The target is an HPr domain-containing protein from Eubacteriales.

Target sequence (residues named without a prefix): MKSIMIRLETIEGVKDFVSIMAQFQGNFDLASGRYVVDAKSVMGIFSMDLSRTLELRILETNEEEKEILAALKPFITDMP

Starting antibody Fv (heavy chain H: and light chain L:, each numbered sequentially): VH: QITLKESGPTLVKPTQTLTLTCTFSGFSLSTDDGQDSWIRQPPGKALEWLASILGEDFNFYNPSLKSRLTVTKDTSKNQVVLTMTNMDPVDTATYYCARLEDGVKNYWGQGTLVTVSS VL: DIQMTQSPSSLSTSVGDRVTITCRASQDIYNNLAWYQQKPGKAPKLLIYDATTLESGVASRFSGSGSGTDFTFTISSLQPEDVATYFCQQHNNDEWTFGQGTKLEIK

Computed backbone of the complex, before any changes:
């Protein structure tokens, strides 16, 4: 399992993020501690505390990880 | 103190369009605020989610009712509005608005009973 | 479409008894489940979110457990003011789905 740390911050960030994730085939989760949602679900993601850094979990995909990282560059963060 | 209050007609005839307004007090709506939702409950039955709106224009609808529902948000009036077309006696229910903020803050109005009969 | 099946439909028991209500999701919803209390003529009141986390101001006799598809709501010692209908609700996807409710009464 690969994971990427991201921040979404706003409803517009969530909308943009989900639009990007919809282009990739596979299973992706978004996590914050024990709180986990489908990374392609807008209402599910909005139920999370968006003020925190979130962990995108790449569970199963045929997509190139470098393509996913490139698409998500605006959201990627080092912040804990 | 944040409060939500539903308003609109309490009696509607079959085939008419229902318009319900949720008015917020104790804070101002903004474009990056919470998720606002409409839920109904027929007498003695389970809650049924109808629609949600995030921001001003990101709408979600119950798939079984989608063709009959429209939800809008007017931040200048501090209101969220539900429109439901082609009302039928089976749509008789208490209609609630609710708000979810920051993933965990949950607010409900007191509900308004809407009766659909000829 | 995620279905929520709640059990039992009704329950009658005595003050001081332990109450257990279950909710099953038709697919994995992780911990994206809430428990509500609803008294007659009132709006639902959130008791527990994220399956296990007590809402602020909610009595410690209420608890939730489970993850994935099977969830349990517990009242450790039933009080007279706990007479109500209890609902589970999932928020894992772009729809909200509620359980059918459990009507709790005191003998």
């Amino acid at each position: 399992m690969k994971s990427i740390m991201i921040r979404l911050e706003t409803i517009e960030g969530v909308k943009d993020f989900v639009s990007i994730m919809a282009q990739f085939q596979g299973n992706f989760d978004l996590a914050s501690g024990r709180y986990v949602v489908d990374a392609k679900s807008v209402m599910g993601i909005f139920s999370m505390d968006l003020s925190r850094t979130l962990e995108l979990r790449i569970l199963e995909t045929n997509e190139e990880e470098k393509e996913i990282l490139a698409a998500l560059k605006p959201f990627i963060t080092d912040m804990p | 103190q944040i409060t939500l209050k539903e308003s609109g007609p309490t009696l509607v005839k079959p085939t008419q369009t229902l318009t319900l307004t949720c008015t917020f007090s104790g804070f101002s709506l903004s474009t990056d605020d919470g998720q606002d939702s409409w839920i109904r409950q027929p007498p003695g039955k389970a809650l049924e989610w109808l629609a949600s709106i995030l921001g001003e224009d990101f709408n979600f609808y119950n798939p079984s009712l989608k063709s009959r529902l429209t939800v809008t948000k007017d931040t200048s009036k501090n209101q969220v509005v539900l429109t439901m077309t082609n009302m039928d006696p089976v749509d008789t229910a208490t209609y609630y608005c609710a708000r979810l903020e920051d993933g965990v803050k949950n607010y409900w109005g007191q509900g308004t009973l809407v009766t659909v009969s000829s | 479409d995620i279905q929520m099946t709640q059990s039992p439909s009704s329950l009658s028991t005595s003050v001081g008894d332990r109450v257990t209500i279950t909710c099953r999701a038709s697919q994995d919803i992780y911990n994206n489940l809430a428990w509500y209390q609803q008294k007659p003529g009132k709006a639902p009141k959130l008791l527990i979110y994220d399956a296990t986390t007590l809402e602020s101001g909610v009595a410690s006799r209420f608890s939730g457990s489970g993850s994935g598809t099977d969830f349990t709501f517990t009242i450790s010692s039933l009080q007279p003011e706990d007479v109500a209908t209890y609902f589970c609700q999932q928020h894992n996807n772009d729809e909200w789905t509620f359980g059918q409710g459990t009507k709790l009464e005191i003998k």

Every structure and every effect on binding described here is computed, and none has been measured in an experiment.

## Trial 1: Two positions in CDR-L3

What does L:H91F + L:D94N do to the starting design?

Prediction: Binding is weaker, and the starting design remains the baseline.

L:Asp94 hydrogen-bonds to the target's Ser41 and to the backbone of Val42 and Met43, while L:His91 only grazes Gly44 and Ser47. A negative carboxylate generally suits backbone NH groups at the start of a helix, so neutral asparagine may be a poorer fit. The variant cannot be placed reliably on the target, however, and either swap could be responsible.

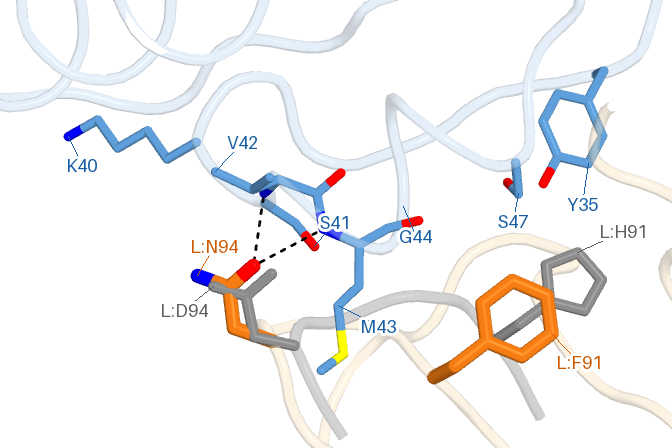
L:D94N and L:H91F near Tyr35, Ser41, Val42, Met43 and Ser47, with old side chains gray, new ones orange and target residues blue. These views use one predicted model apiece and draw its polar contacts as dashes; a bond that most other predictions lack is treated as absent in the text.

## Trial 2: Replacing two aspartates

How much do the negative charges removed by H:D33S + L:D50R matter?

Prediction: Binding is about the same, and neither swap is kept.

In CDR-H1, serine brushes Ile11 and Phe46 just as H:Asp33 does. In CDR-L2, L:Arg50 still rests against Tyr35, but trades the aspartate's hydrogen bond to that residue for one to the Ser47 backbone. H:Gln35 also loses its packing on Phe46. These gains and losses may roughly cancel.

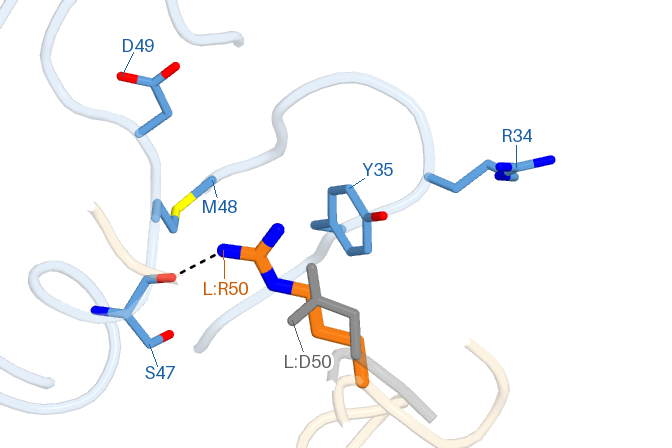
L:D50R beside Arg34, Tyr35, Ser47, Met48 and Asp49.

## Trial 3: Small polar side chains

Can swaps as modest as L:N31T + L:T53S make a difference?

Prediction: The variant binds more tightly and becomes the baseline.

In CDR-L1, L:Asn31 hydrogen-bonds to the Arg34 backbone, whereas threonine only skims Arg34 and Tyr35. In CDR-L2, L:Ser53 keeps the hydrogen bond to Arg34 and adds one to Tyr35. Without threonine's methyl group, its hydroxyl may settle more freely between them, although the two swaps are not tested separately.

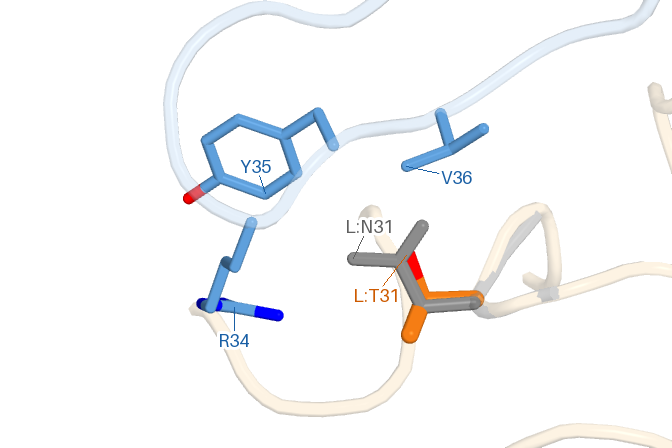
L:N31T next to Arg34, Tyr35 and Val36.

## Trial 4: Neighbours in CDR-L3

What follows from L:N93T + L:D94R, which reverses a charge?

Prediction: Binding is much weaker, so the baseline stands.

L:Asn93 makes only glancing contact with Ser41, Met43 and Gly44, while L:Asp94 is hydrogen-bonded along Ser41 to Met43. Arginine is long and positive, and its side chain cannot accept those bonds. That is a plausible cause, but there is no dependable model of this complex to check it against.

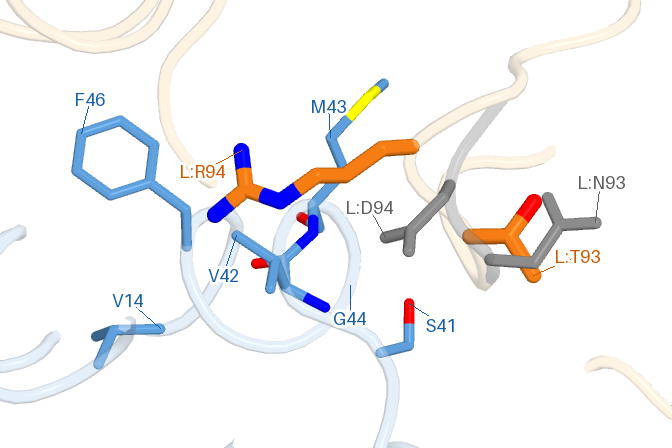
L:D94R and L:N93T laid onto the baseline's pose, near Ser41, Val42, Met43, Gly44 and Phe46.

## Trial 5: Two hydrophobic swaps

How does the interface respond to the added nonpolar surface of H:G55F + L:D94L?

Prediction: The variant is far inferior by the score and is dropped.

H:Gly55 in CDR-H2 lies at the edge of contact with Ile11, and phenylalanine demands much more room there. Leucine branches like L:Asp94 but has no side-chain oxygen for Ser41 or the neighbouring backbone. With the variant's position uncertain, both crowding and lost hydrogen bonding remain possible explanations.

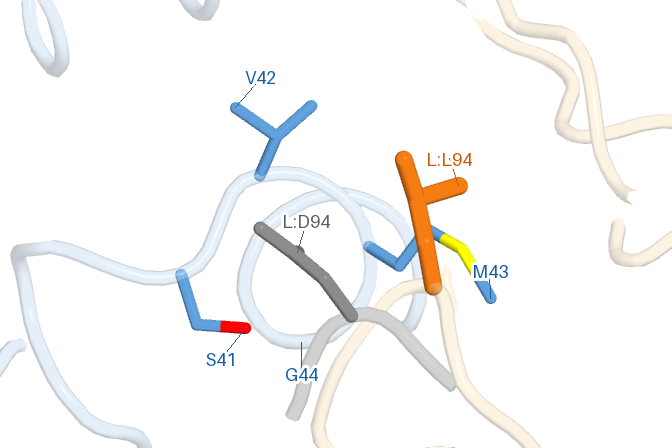
L:D94L laid onto the baseline's pose, with Ser41, Val42, Met43 and Gly44.

## Trial 6: Hydroxyls in CDR-L3

What if both replacements can form hydrogen bonds, as in L:H91Y + L:D94S?

Prediction: This design binds far more weakly, leaving the baseline unchanged.

In the current baseline, L:His91 packs against Ser47 and hydrogen-bonds to it. Tyrosine may be too long for that space, while serine lacks the charge and reach of L:Asp94. No trustworthy pose emerges to show which matters more.

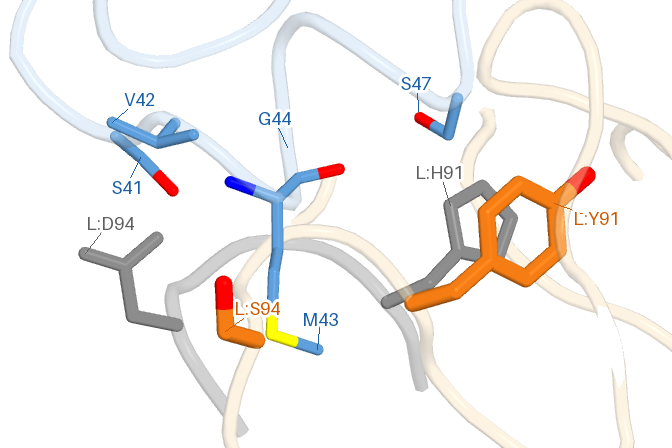
L:D94S and L:H91Y laid onto the baseline's pose, around Ser41, Val42, Met43, Gly44 and Ser47.

## Trial 7: CDR-L1 and the target's strands

What happens when L:Y30K + L:N32V introduces a positive charge and a small hydrophobic side chain?

Prediction: Binding is much stronger, and both swaps enter the baseline.

L:Tyr30 hydrogen-bonds to Asp29 and packs against it and Val36. Lysine makes a salt bridge with Asp29 and extends the packing to Val37. L:Val32 also rests on Val37, giving up asparagine's hydrogen bond to the Val36 backbone.

Between them, L:Thr31 now bonds to that backbone through both its own backbone and its side chain, and farther away L:His91 gains packing on Met43. The loop appears to fit the target's strand better as a whole, so the credit belongs to the pair.

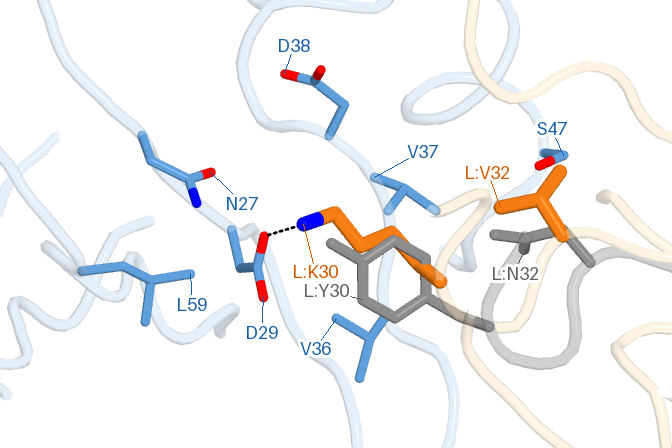
L:Y30K and L:N32V facing Asp29, Val36, Val37 and Asp38.

## Trial 8: Methionine and arginine

Does H:Q35M + L:K30R change the picture?

Prediction: The two designs are about level by the score, and the baseline is retained.

H:Gln35 in CDR-H1 now packs only against Met43, and methionine reaches Phe46 as well. L:Arg30 preserves lysine's contacts and adds packing and a salt bridge with Asp38. The contacts do not explain why these additions bring no net benefit.

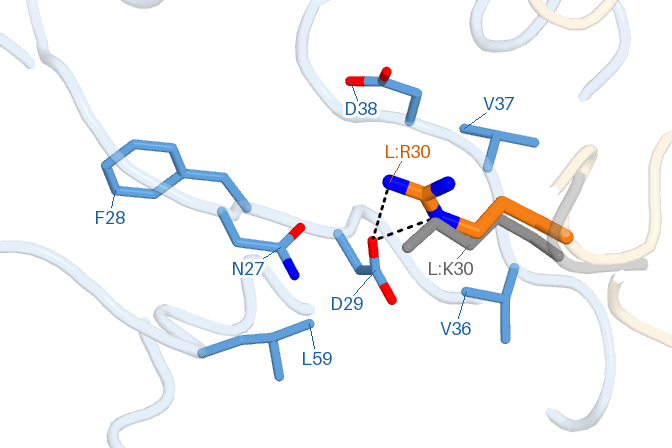
L:K30R among Asp29, Val36, Val37 and Asp38.

## Trial 9: Polar swaps in the heavy chain

How does H:G34N + H:F60R, spanning CDR-H1 and CDR-H2, fare?

Prediction: It binds more weakly and is not carried forward.

H:Phe60 covers the hydrophobic Val42 and Met43, whereas arginine hydrogen-bonds to the Lys40 backbone. H:Gly34 just reaches Phe46, and asparagine finds no lasting partner. The binder also shifts, gaining contacts such as H:Phe58 with Val18 but losing others, including H:Leu54 with Phe46. The new polar bond probably does not repay the lost aromatic packing, though H:G34N may contribute too.

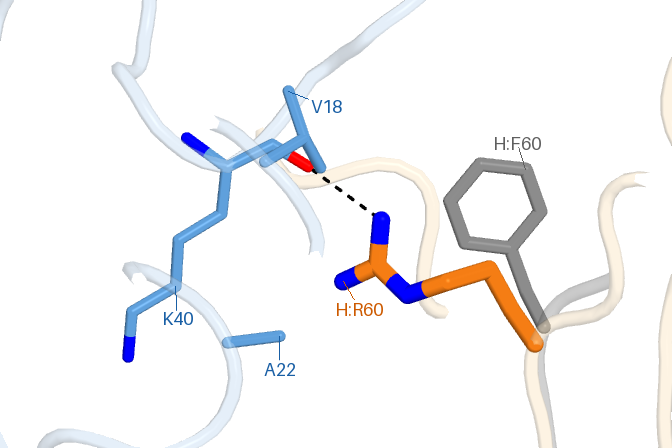
H:F60R near Val18, Ala22 and Lys40, with the old binder laid onto the new pose.

## Trial 10: One larger, one smaller

What comes of enlarging one ring and removing another with H:F60W + L:H91A?

Prediction: Binding is far weaker, and both swaps are discarded.

Both positions border Met43, with H:Phe60 also touching Val42 and L:His91 packing against and hydrogen-bonding to Ser47. Alanine could leave a gap, and tryptophan could overfill its site. These are inferences from the baseline, because the variant's binding mode is unresolved.

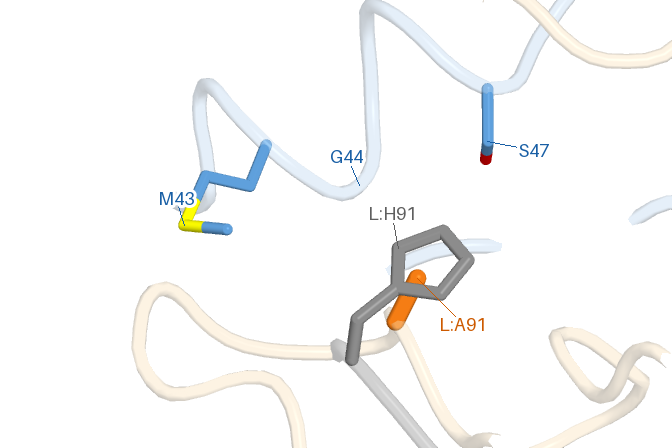
L:H91A opposite Met43, Gly44 and Ser47.

## Trial 11: Across two light-chain loops

What is the effect of L:V32M + L:D94S?

Prediction: By the score, the variant is far inferior to the baseline, which stays.

Compact L:Val32 sits against Val37, where a longer methionine may fit poorly. L:Asp94 now packs along Ser41, Val42 and Met43 as well as hydrogen-bonding there. The complex cannot be modelled with confidence, but this is another loss involving that aspartate, which strengthens the suspicion that it matters.

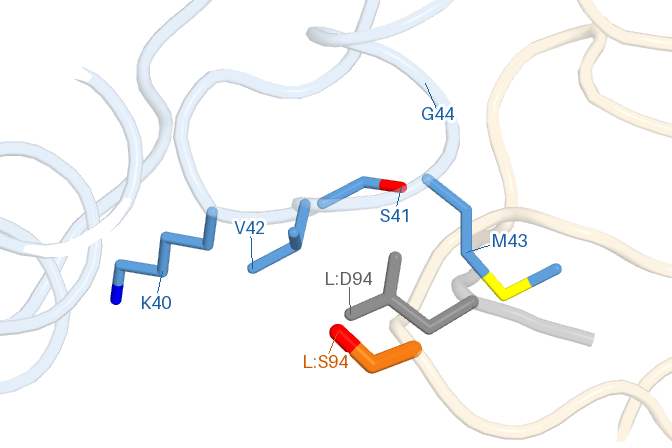
L:D94S alongside Lys40, Ser41, Val42, Met43 and Gly44.

## Trial 12: Leucine and arginine

Where does H:Q35L + L:N92R, with its new positive charge in CDR-L3, take the design?

Prediction: It binds much more weakly, so the baseline is unchanged.

L:Asn92 hydrogen-bonds to the Asp38 backbone and, through its own backbone, to Ser41. Arginine abandons these for a salt bridge with Asp29, while L:Lys30 loses its own bridge and its packing on Asp29 and Val37. The two positive side chains seem to compete for one partner. H:Leu35 keeps contact with Met43 and adds Phe46, so the visible damage lies on the light-chain side.

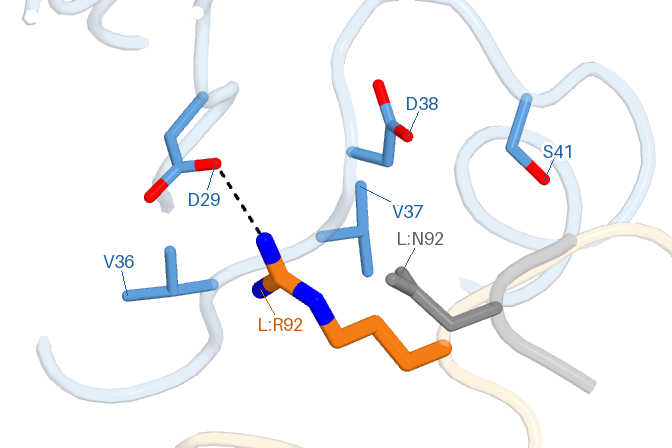
L:N92R with Asp29, Val36, Val37, Asp38 and Ser41.

## Trial 13: Phenylalanine and proline

How do CDR-H3 and CDR-L1 respond to H:L100F + L:T31P?

Prediction: Binding is weaker, and the pair is set aside.

Proline has neither a backbone NH nor a hydroxyl, and the hydrogen bonds from L:Thr31 to Val36 disappear. So do those from L:His91 to Ser47 and from L:Asn92 to the Asp38 backbone. H:Leu100 has only marginal contact with Ser47, and phenylalanine makes none that persists. Disrupted pairing with the target's strand is the likelier cause.

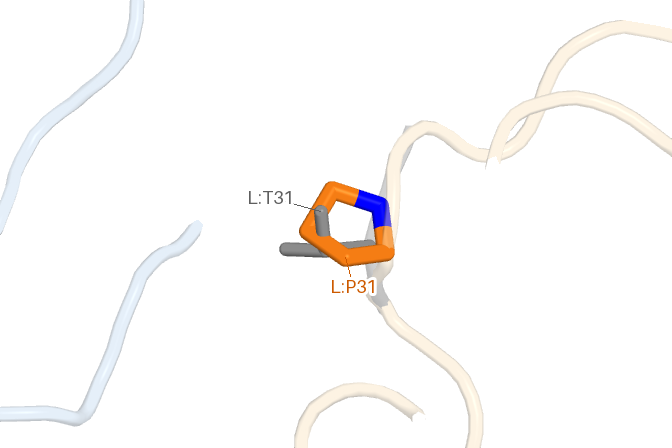
L:T31P with the old binder laid onto the new pose and no target residue near enough to draw.

## Trial 14: One aromatic out, one in

What does H:F58M + L:K30Y do, given that it restores the original tyrosine?

Prediction: The result is inferior by the score and is not adopted.

L:Tyr30 packs broadly, reaching Asp38, but offers Asp29 a hydrogen bond in place of a salt bridge. L:Asn92 also loses its bond to the Asp38 backbone. In CDR-H2, H:Met58 keeps phenylalanine's contact with Lys15 but exchanges Val42 for Ile11. Charge opposite Asp29 may be worth more than extra surface, though the heavy-chain swap clouds the comparison.

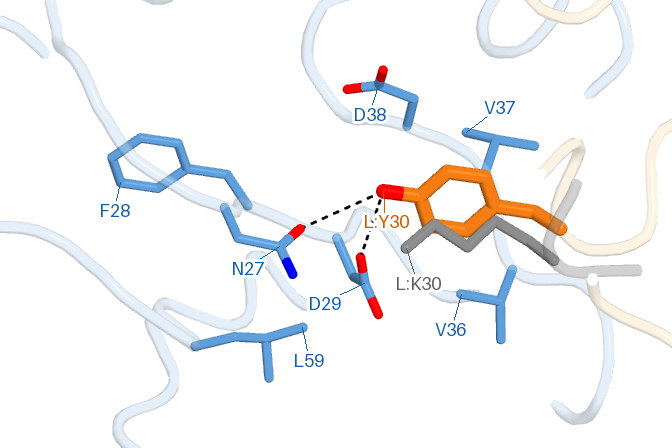
L:K30Y beside Asp29, Val36, Val37 and Asp38.

## Trial 15: Replacing two rings

What if the same methionine has a different partner, in H:F58M + L:H91N?

Prediction: The variant binds more weakly, and the baseline holds.

Here H:Met58 packs only against Lys15, leaving Val42. L:Asn91 lies loosely near Met43 and Ser47, without histidine's packing or hydrogen bond. Both swaps thin the contact with the same target helix, which may outweigh the new packing of L:Thr31 on Tyr35.

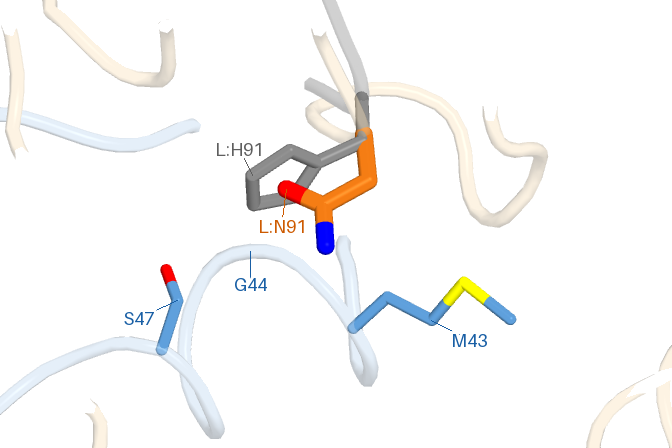
L:H91N near Met43, Gly44 and Ser47.

## Trial 16: Leucine and methionine

How do two previously tried swaps behave together as H:Q35L + H:F58M?

Prediction: The combination binds more tightly and becomes the baseline.

H:Leu35 packs against Met43 and Phe46, replacing a polar amide with a hydrocarbon beside two nonpolar side chains. H:Met58 this time keeps both Lys15 and Val42. H:Leu100 gains packing on Ser47 and L:Ser53 on Tyr35, although L:His91 loses its hydrogen bond to Ser47.

A better hydrophobic fit is plausible, but reaching Phe46 is not enough in itself, as trial 8 shows. Neither swap is isolated here. Their joint result does suggest that the losses in trials 12, 14 and 15 owe much to the accompanying light-chain swaps.

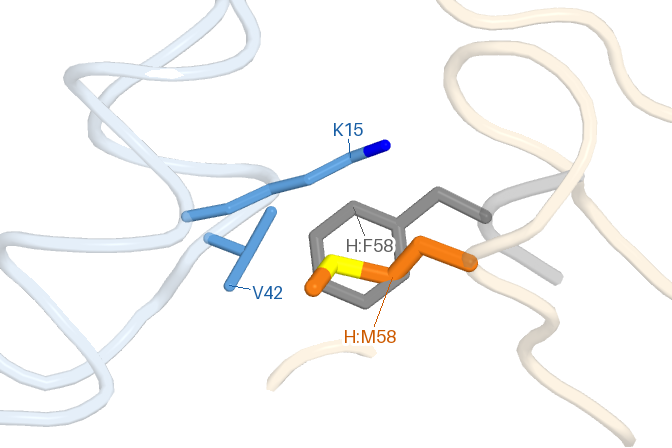
H:F58M with Lys15 and Val42.

## Trial 17: Both CDR3 loops

What results from H:V104F + L:D94S on this baseline?

Prediction: Binding is weaker, and neither swap is retained.

H:Val104 scarcely reaches Ser47, while phenylalanine packs against both Ser47 and Tyr35. L:His91 regains its hydrogen bond to Ser47. L:Ser94 keeps the hydrogen bonds to Ser41 and the Val42 and Met43 backbone, but loses aspartate's packing on Ser41 and Val42. If this swap causes the loss, then aspartate's charge or fit matters beyond hydrogen bonding alone.

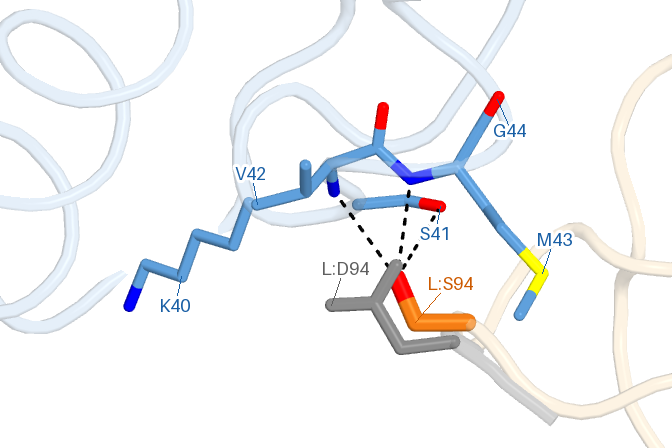
L:D94S facing Lys40, Ser41, Val42, Met43 and Gly44.

## Trial 18: Neighbours in CDR-L1

How does L:K30Y + L:T31S compare with the baseline?

Prediction: It is inferior by the score, so lysine and threonine stay.

Tyrosine again replaces the Asp29 salt bridge with a hydrogen bond. L:Ser31 only brushes Tyr35 and Val36, losing threonine's bonds to the Val36 backbone despite keeping a hydroxyl. Elsewhere some packing is gained and some lost, and L:Asn92 lets go of the Asp38 backbone. A looser hold on the strands would be consistent with trials 13 and 14.

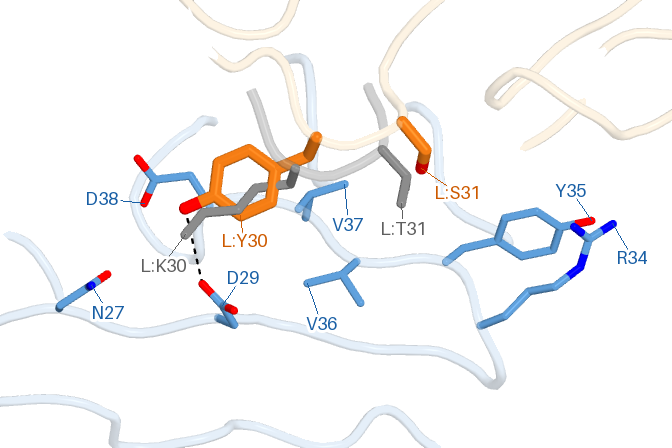
L:K30Y and L:T31S near Asp29, Tyr35, Val36, Val37 and Asp38.

## What the predictions favor

The best design overall comes from trial 16. It carries H:Q35L + H:F58M + L:Y30K + L:N31T + L:N32V + L:T53S and is predicted to bind much more tightly than the start, with a confidently modelled interface.

Final sequence: VH: QITLKESGPTLVKPTQTLTLTCTFSGFSLSTDDGLDSWIRQPPGKALEWLASILGEDMNFYNPSLKSRLTVTKDTSKNQVVLTMTNMDPVDTATYYCARLEDGVKNYWGQGTLVTVSS VL: DIQMTQSPSSLSTSVGDRVTITCRASQDIKTVLAWYQQKPGKAPKLLIYDATSLESGVASRFSGSGSGTDFTFTISSLQPEDVATYFCQQHNNDEWTFGQGTKLEIK

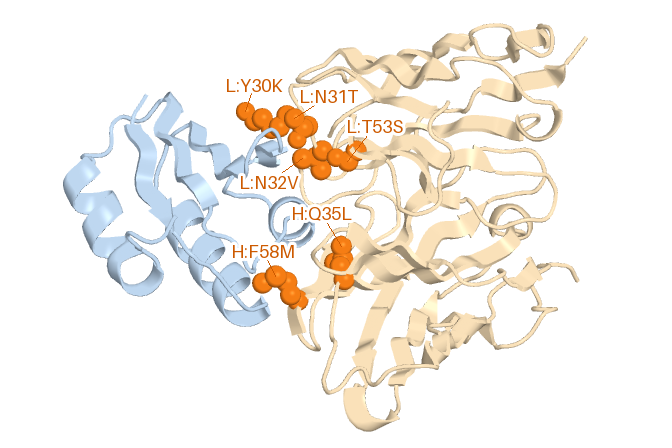
The whole final complex, with the target pale blue, the binder pale orange and side chains that differ from the start as orange spheres.

Around the target's Val42, Met43 and Phe46, the predictions favor hydrophobic side chains, supplied by H:Leu35, H:Trp49, H:Leu54, H:Met58, H:Phe60 and L:Trp96, with L:His91 also against Met43. At the start of that helix they favor a short acidic side chain, L:Asp94. Every variant replacing it or L:His91 has weaker predicted binding, though always alongside another swap.

Along the strands, they favor a positive residue opposite Asp29, such as L:Lys30, with L:Thr31 bonded to the Val36 backbone, compact L:Val32 on Val37 and L:Asn92 bonded to the Asp38 backbone. Polar contacts complete the modelled site: L:Ser53 with Tyr35, and the untested L:Thr52 and H:Asp57 with Arg34 and Lys15 respectively.

Since all swaps come in pairs, these preferences are inferences. The predictions argue against a second positive residue competing for Asp29, proline or serine in place of L:Thr31, arginine or tryptophan in place of H:Phe60, and giving up L:Asp94.